# Mutating a minibinder against a DUF5615 protein

The starting design is a 74-residue minibinder that lays a strand and a helix against a DUF5615 domain-containing protein from the Bacteroidota/Chlorobiota group.

Target: MKILFDANLSYRLVKKLAEIYPECLHVNRTGLPIPAIDRDIWDWGEKNDCIIVTNDEDFLNLSIQLGAPPKVVLLQIGNQSTTQIARILTERFEDIKALYLAEDYHVLEIF

Starting binder: NGVIVLSPLSKNGVIASIINKLGISARIEASSLEEFKEKLKSLIESFITKEEFERIYKSLEKVFAVLDEVRRRQ

Structure prediction before any mutation:
């Protein structure tokens, strides 16, 4: 299960989550242009079998328009520290794994 | 924090699985925002708080708005 963190999230999440999400990657390490546009991030995630983790509602819009894959974890938790985001993603590991394996669900929203 | 798992159905509307603070899930299937609102209201006090209702409703309002626009273009 590969996690792709959107540009708006700290690259420090990769190190903090490496034990529980060993294949996680930040968008700045994909080889895409910096800044990457949302559609290119979407297409890269599909090609590489990633779940996109983001706080940007544009990815919810893309999911509704295009369907999965890729699947999306949408964080609607306000201004949280990188440590708190890492804690939330650790606590929700089983929910995110269930999203990854599900045939019918496309988006997991955390609020 | 609360959790919603969403599946936008092309034919039958939206399926949402809402997971409360106890880790218990409730499934809502609705073809319109109005139908979703009524089903979600029935969960207040027993499953979710009024605050959680407002946050979930606001999220699904956006989902149905985007879904309605997509369907109108077809």
């Amino acid at each position: 299960m590969k996690i792709l963190f959107d540009a708006n999230l700290s690259y420090r999440l990769v190190k903090k989550l490496a034990e529980i999400y060993p294949e996680c990657l930040h968008v700045n390490r994909t080889g895409l242009p910096i800044p990457a546009i949302d559609r290119d991030i979407w297409d890269w995630g599909e090609k590489n079998d990633c779940i996109i983790v983001t706080n940007d509602e544009d990815f919810l819009n893309l999911s509704i328009q295009l369907g999965a894959p890729p699947k999306v974890v949408l964080l609607q938790i306000g201004n949280q520290s990188t440590t708190q985001i890492a804690r939330i993603l650790t606590e929700r590991f089983e929910d995110i794994k269930a999203l990854y394996l599900a045939e019918d669900y496309h988006v997991l929203e955390i609020f | 924090n609360g959790v919603i798992v969403l599946s936008p159905l092309s034919k039958n509307g939206v399926i949402a699985s809402i997971i409360n603070k106890l880790g218990i899930s409730a499934r809502i299937e609705a073809s319109s925002l109005e139908e979703f609102k009524e089903k979600l209201k029935s969960l207040i006090e027993s499953f979710i708080t009024k605050e959680e209702f407002e946050r979930i409703y606001k999220s699904l309002e956006k989902v149905f708005a985007v879904l309605d626009e997509v369907r109108r273009r077809q």

The binder's first strand pairs with the target's C-terminal strand, while its second helix runs past target Leu60, Asn61, Ile64 and Gln65. All structures and binding effects here are computed, not measured.

Each design mutates the incumbent, the best binder so far. Residues belong to the binder unless marked as the target's.

## Design 1: tryptophan in place of Asn1, arginine in place of Lys62

Problem: Loop residue Asn1 touches target Phe111, and its backbone hydrogen-bonds to target Arg92. Helical Lys62 grazes target Glu57. What do larger residues do?

Solution: Predicted binding is unchanged, so the incumbent stays. Trp1 meets target Ile77, Ile88 and Phe111, and Arg62 hydrogen-bonds to target Asn61. Losing the backbone bond and Leu6's packing against target Val107 may offset these gains.

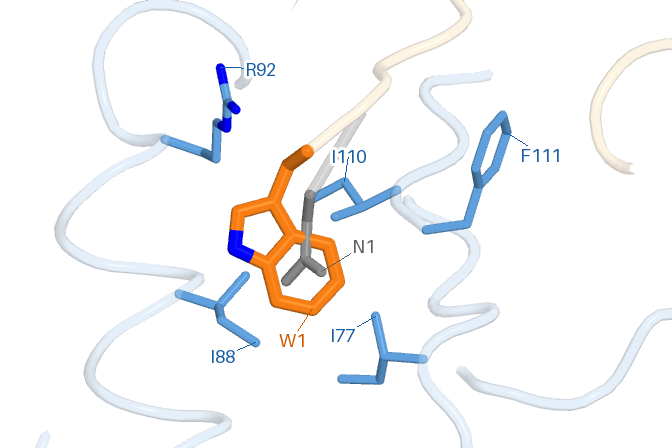
Tryptophan (orange) in place of Asn1 (gray), with target Ile77, Ile88, Arg92 and Phe111 (blue). Here and below, any dashes link polar atoms that lie close in one sampled model; only those that persist from model to model count as bonds in the text.

## Design 2: threonine in place of Leu6

Problem: Strand residue Leu6 pairs its backbone with target His106 and Val107 and rests against the latter. Can threonine substitute?

Solution: The mutation is predicted to be neutral and is not kept. That packing disappears, but the retained backbone bonds and new neighboring contacts may compensate.

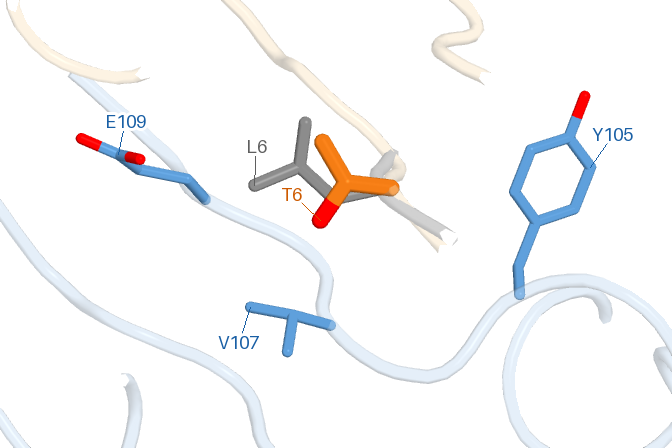
Threonine in place of Leu6, with target Tyr105, Val107 and Glu109.

## Design 3: serine in place of Val63, threonine in place of Val66

Problem: On the helix, Val63 contacts target Leu60 and Ile64, and Val66 target Asn61 and Ile64. How do hydroxyl groups fare?

Solution: The pair is expected to hurt and is dropped. Thr66 hydrogen-bonds to target Asn61, but Ser63 only skims its partners and Leu67 leaves target Ile64. Lost hydrophobic packing is the likely cost.

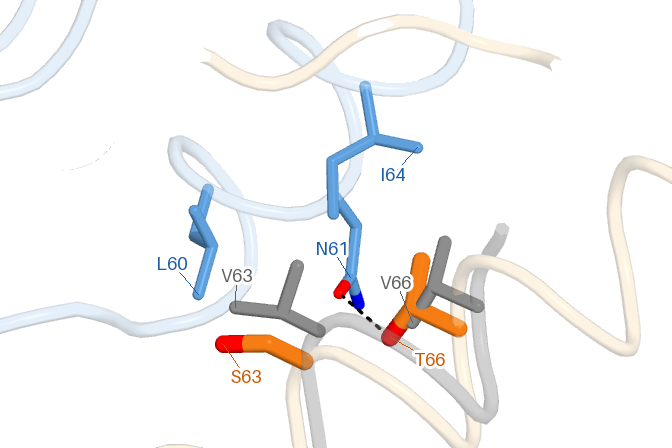
Serine in place of Val63 and threonine in place of Val66, with target Leu60, Asn61 and Ile64.

## Design 4: histidine in place of Arg27, asparagine in place of Ile56

Problem: Arg27, on the third strand, brushes target Tyr105, and helical Ile56 leans on target Phe111. What follows from changing both?

Solution: Predicted binding is greatly reduced, and the incumbent stands. No reliable pose emerges. Losing isoleucine's nonpolar contact could be responsible, but neither mutation is tested alone.

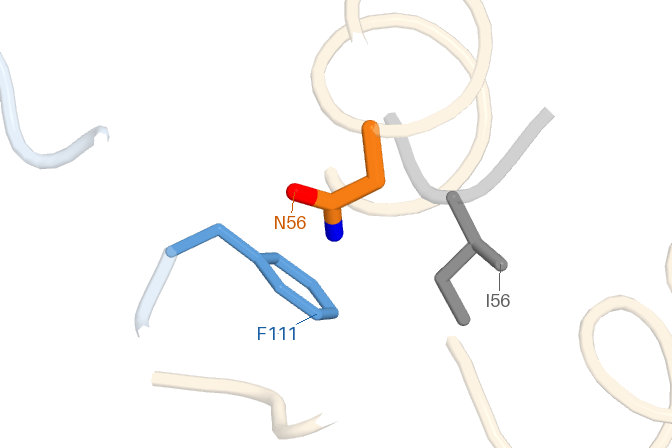
Asparagine in place of Ile56, overlaid on the incumbent's pose, with target Phe111.

## Design 5: leucine in place of Asn1

Problem: Asn1 contacts target Arg92 and Phe111. Does an aliphatic residue suit this spot?

Solution: Leucine is predicted to be strongly deleterious and is discarded. The binder cannot be confidently placed, and the contacts do not explain why, given that design 1 tolerates tryptophan.

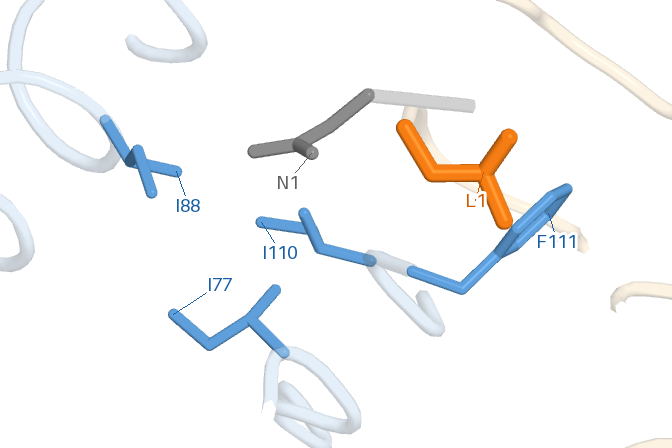
Leucine in place of Asn1, overlaid on the incumbent's pose, with target Ile77, Ile88 and Phe111.

## Design 6: asparagine in place of Leu6

Problem: Leu6 pairs with target His106 and Val107. What does an amide side chain do here?

Solution: It is predicted to destabilize the complex severely and is dropped. The binding mode becomes uncertain. Since threonine is tolerated, asparagine's lower strand propensity seems a likelier cause than polarity.

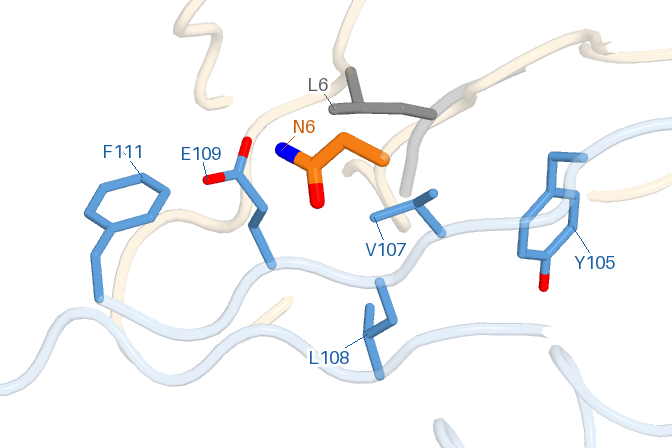
Asparagine in place of Leu6, with target Tyr105, Val107 and Glu109.

## Design 7: tryptophan in place of Leu67

Problem: Helical Leu67 sits against target Ile64. Does extra bulk matter?

Solution: The predicted effect is neutral, and leucine stays. The ring only grazes target Ile64, apparently adding little useful surface, and Leu6 stops packing against target Val107.

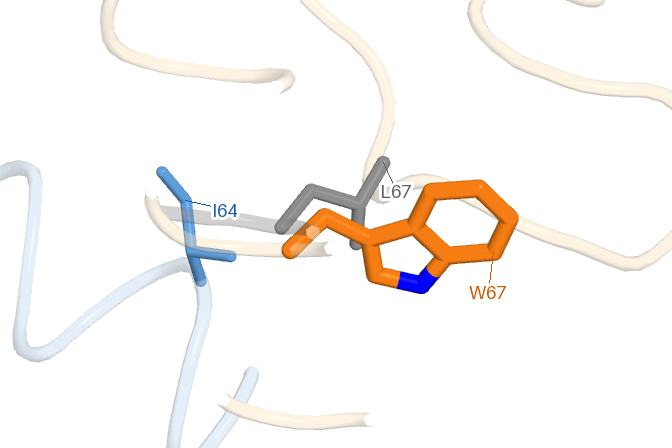
Tryptophan in place of Leu67, with target Ile64.

## Design 8: glutamine in place of Ser7, alanine in place of Val63

Problem: Strand residue Ser7 hydrogen-bonds to target Asp104's backbone and touches target Tyr105. Val63 covers target Leu60 and Ile64. How does this pair fare?

Solution: Predicted binding is reduced, so neither is kept. Gln7 touches both partners without the hydrogen bond, and Ala63 scarcely reaches target Ile64. Either loss could matter, though the second echoes design 3.

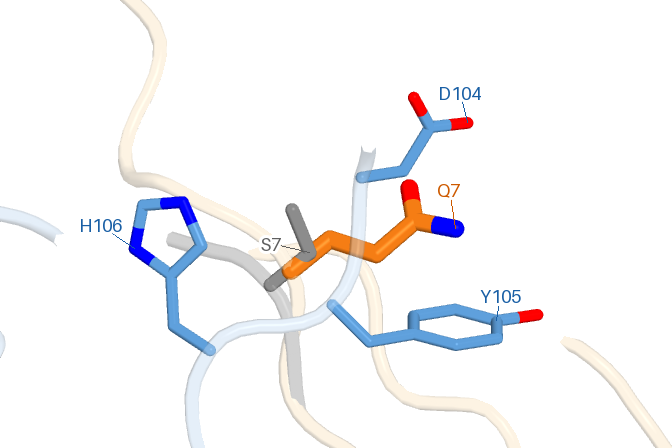
Glutamine in place of Ser7, with target Asp104, Tyr105 and His106.

## Design 9: glutamine in place of Asn1, threonine in place of Val66

Problem: Asn1 meets target Arg92 and Phe111, and Val66 target Asn61 and Ile64. What do these conservative mutations do?

Solution: Together they are predicted to be beneficial, giving a new incumbent. Gln1 keeps the backbone bond to target Arg92, and Thr66 hydrogen-bonds to target Asn61. Ile4 gains packing with target Glu109, and Pro8 with target Ile64. Matching a hydroxyl to an amide may help, but neither mutation is isolated.

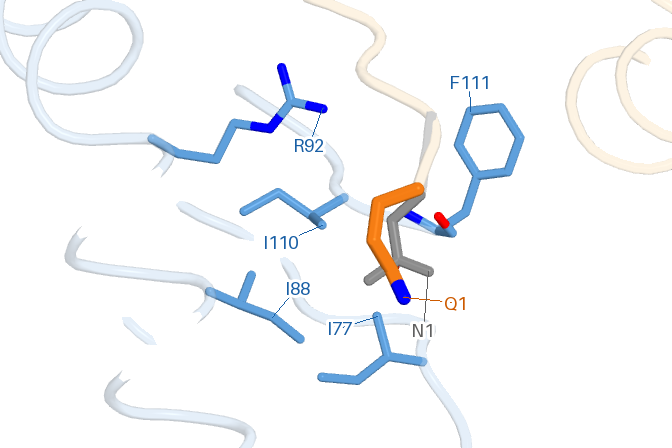
Glutamine in place of Asn1, with target Ile77, Arg92 and Phe111.

## Design 10: valine in place of Ile4, arginine in place of Ser59

Problem: Strand residue Ile4 contacts target Glu109 and Phe111, and helical Ser59 hydrogen-bonds to that glutamate. What if one shrinks and the other gains charge?

Solution: The combination is expected to hurt badly and is rejected. Val4 keeps isoleucine's contacts, and Arg59 forms salt bridges with target Glu57 and Glu109. However, Arg55 loses its bond to target Gln76, among other losses, suggesting that the arginine crowds its neighbors.

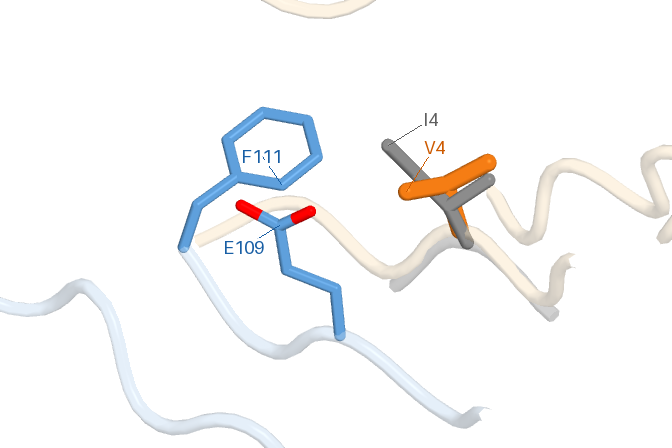
Valine in place of Ile4, with target Glu109 and Phe111.

## Design 11: methionine in place of Pro8

Problem: Strand residue Pro8 touches target Ile64 and His106. What does a flexible residue change?

Solution: Methionine is predicted to stabilize the complex and joins the incumbent. It contacts target Asp104 and His106. Gly2 now bonds to target Arg92, and Val3 takes over its pairing with target Phe111. The strand appears to slip by one residue, perhaps because removing proline frees the backbone.

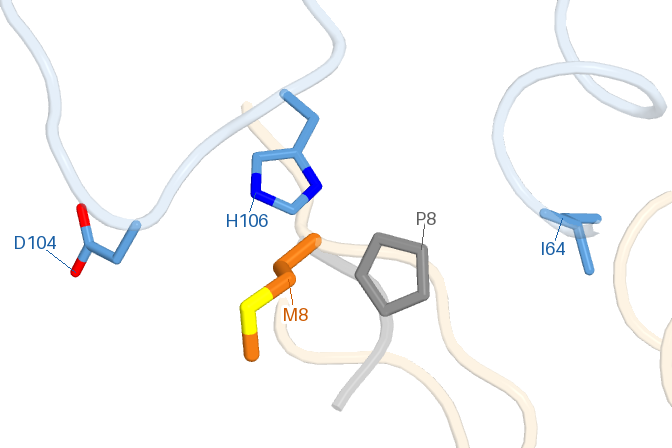
Methionine in place of Pro8, with target Ile64, Asp104 and His106.

## Design 12: tyrosine in place of Leu6

Problem: Leu6 now faces target Leu99, Tyr105 and Leu108. How does an aromatic ring fare?

Solution: Predicted binding is improved, and tyrosine is carried forward. It keeps those contacts and reaches target Asp95, hydrogen-bonding to its backbone. A nonpolar ring with a polar tip probably suits this pocket.

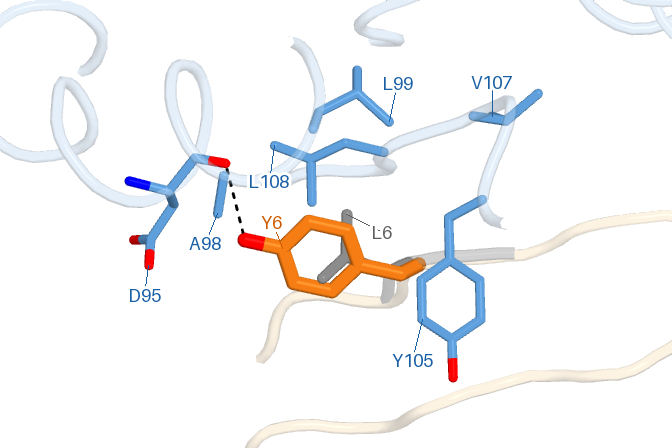
Tyrosine in place of Leu6, with target Asp95, Leu99, Tyr105 and Leu108.

## Design 13: arginine in place of Val3, asparagine in place of Ser17

Problem: Loop residue Val3 pairs with target Phe111's backbone, and Ser17, on the second strand, touches target Tyr105. What do larger polar residues do?

Solution: They are predicted to be highly deleterious and are dropped. Without a dependable pose, the contacts cannot assign blame.

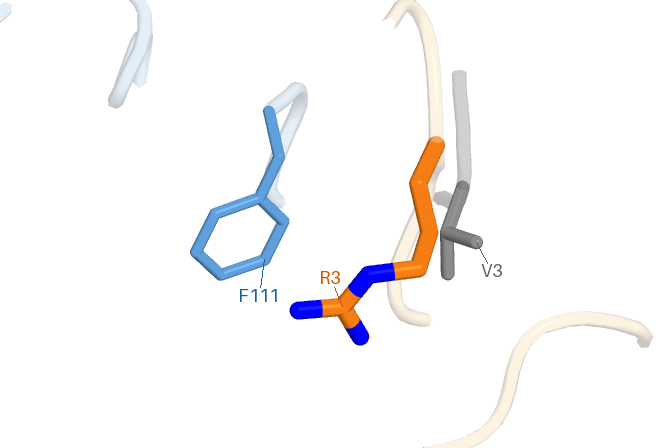
Arginine in place of Val3, with target Phe111.

## Design 14: isoleucine in place of Tyr6, leucine in place of Ser59

Problem: Tyr6 hydrogen-bonds to target Asp95, and Ser59 to target Gln76 and Glu109. How do aliphatic replacements compare?

Solution: Predicted binding is sharply reduced, and the incumbent holds. Ile6 keeps only target Tyr105 and Leu108, while Leu59 meets target Phe111. Lost hydrogen bonds at either site could contribute.

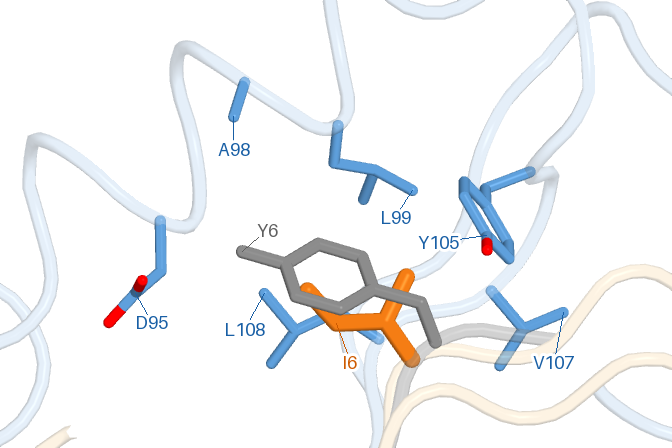
Isoleucine in place of Tyr6, with target Asp95, Leu99, Tyr105 and Leu108.

## Design 15: arginine in place of Val3

Problem: Val3 contacts target Phe111 through its backbone. Does its side chain matter?

Solution: Arginine alone is expected to hurt greatly and is rejected. Again no trustworthy pose appears. This mutation could account for design 13, though the contacts offer no mechanism.

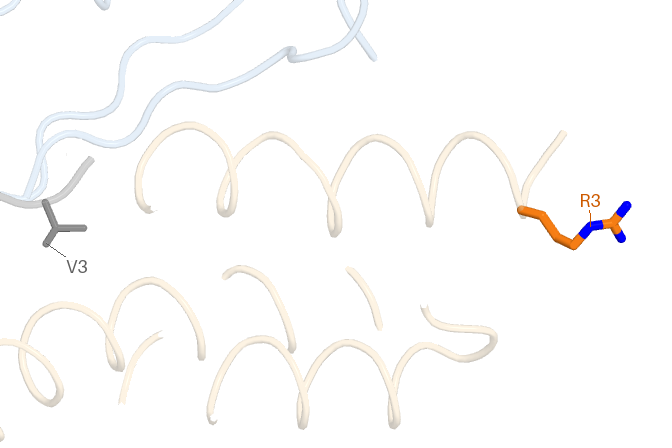
Arginine in place of Val3, overlaid on the incumbent's pose.

## Design 16: arginine in place of Ser59

Problem: Ser59 hydrogen-bonds to target Gln76 and Glu109. What does arginine do by itself?

Solution: It is predicted to destabilize the complex markedly, so serine stays. Salt bridges form with target Glu57 and Glu109, but Gly2 loses its bond to target Arg92 and Arg55 its bond to target Gln76. Bulk probably outweighs the charge match.

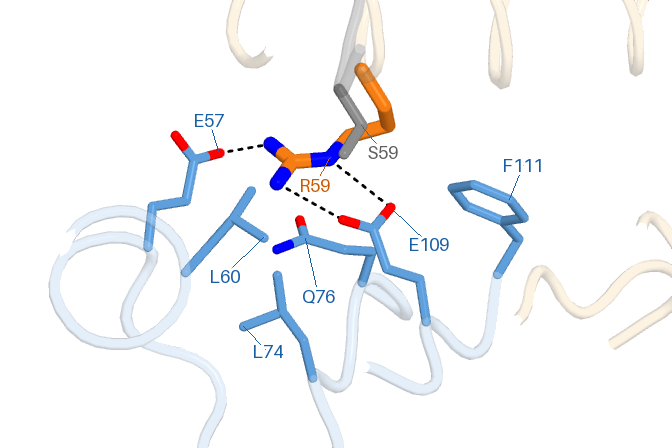
Arginine in place of Ser59, with target Glu57, Gln76, Glu109 and Phe111.

## What the target wants

Design 12 is the best overall, with predicted binding greatly improved over the start. It carries Gln1, Tyr6, Met8 and Thr66.

Final binder: QGVIVYSMLSKNGVIASIINKLGISARIEASSLEEFKEKLKSLIESFITKEEFERIYKSLEKVFATLDEVRRRQ

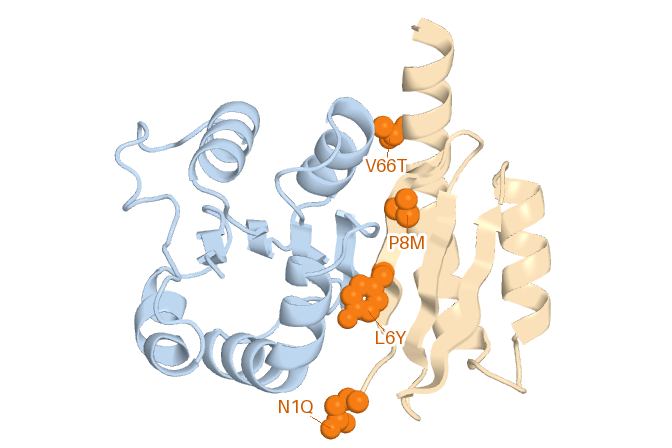
The final complex, with the target pale blue, the binder pale orange and mutated side chains as orange spheres.

The predictions favor backbone pairing through Val3, Val5 and Ser7 along the target strand from His106 to Phe111. They favor nonpolar Ile4 against target Leu108 and Ile110, tyrosine at position 6 reaching target Asp95, and methionine over proline at position 8.

On the helix, they favor nonpolar Ile56 against target Phe111 and Val63 against target Leu60 and Ile64, with Thr66's hydroxyl beside target Asn61, although this evidence comes from paired mutations. Position 59 appears best kept small and polar.

They disfavor arginine at positions 3 and 59, leucine at 1, asparagine at 6 and probably smaller residues at 63. In these models, new salt bridges do not make up for disturbing the surrounding interface.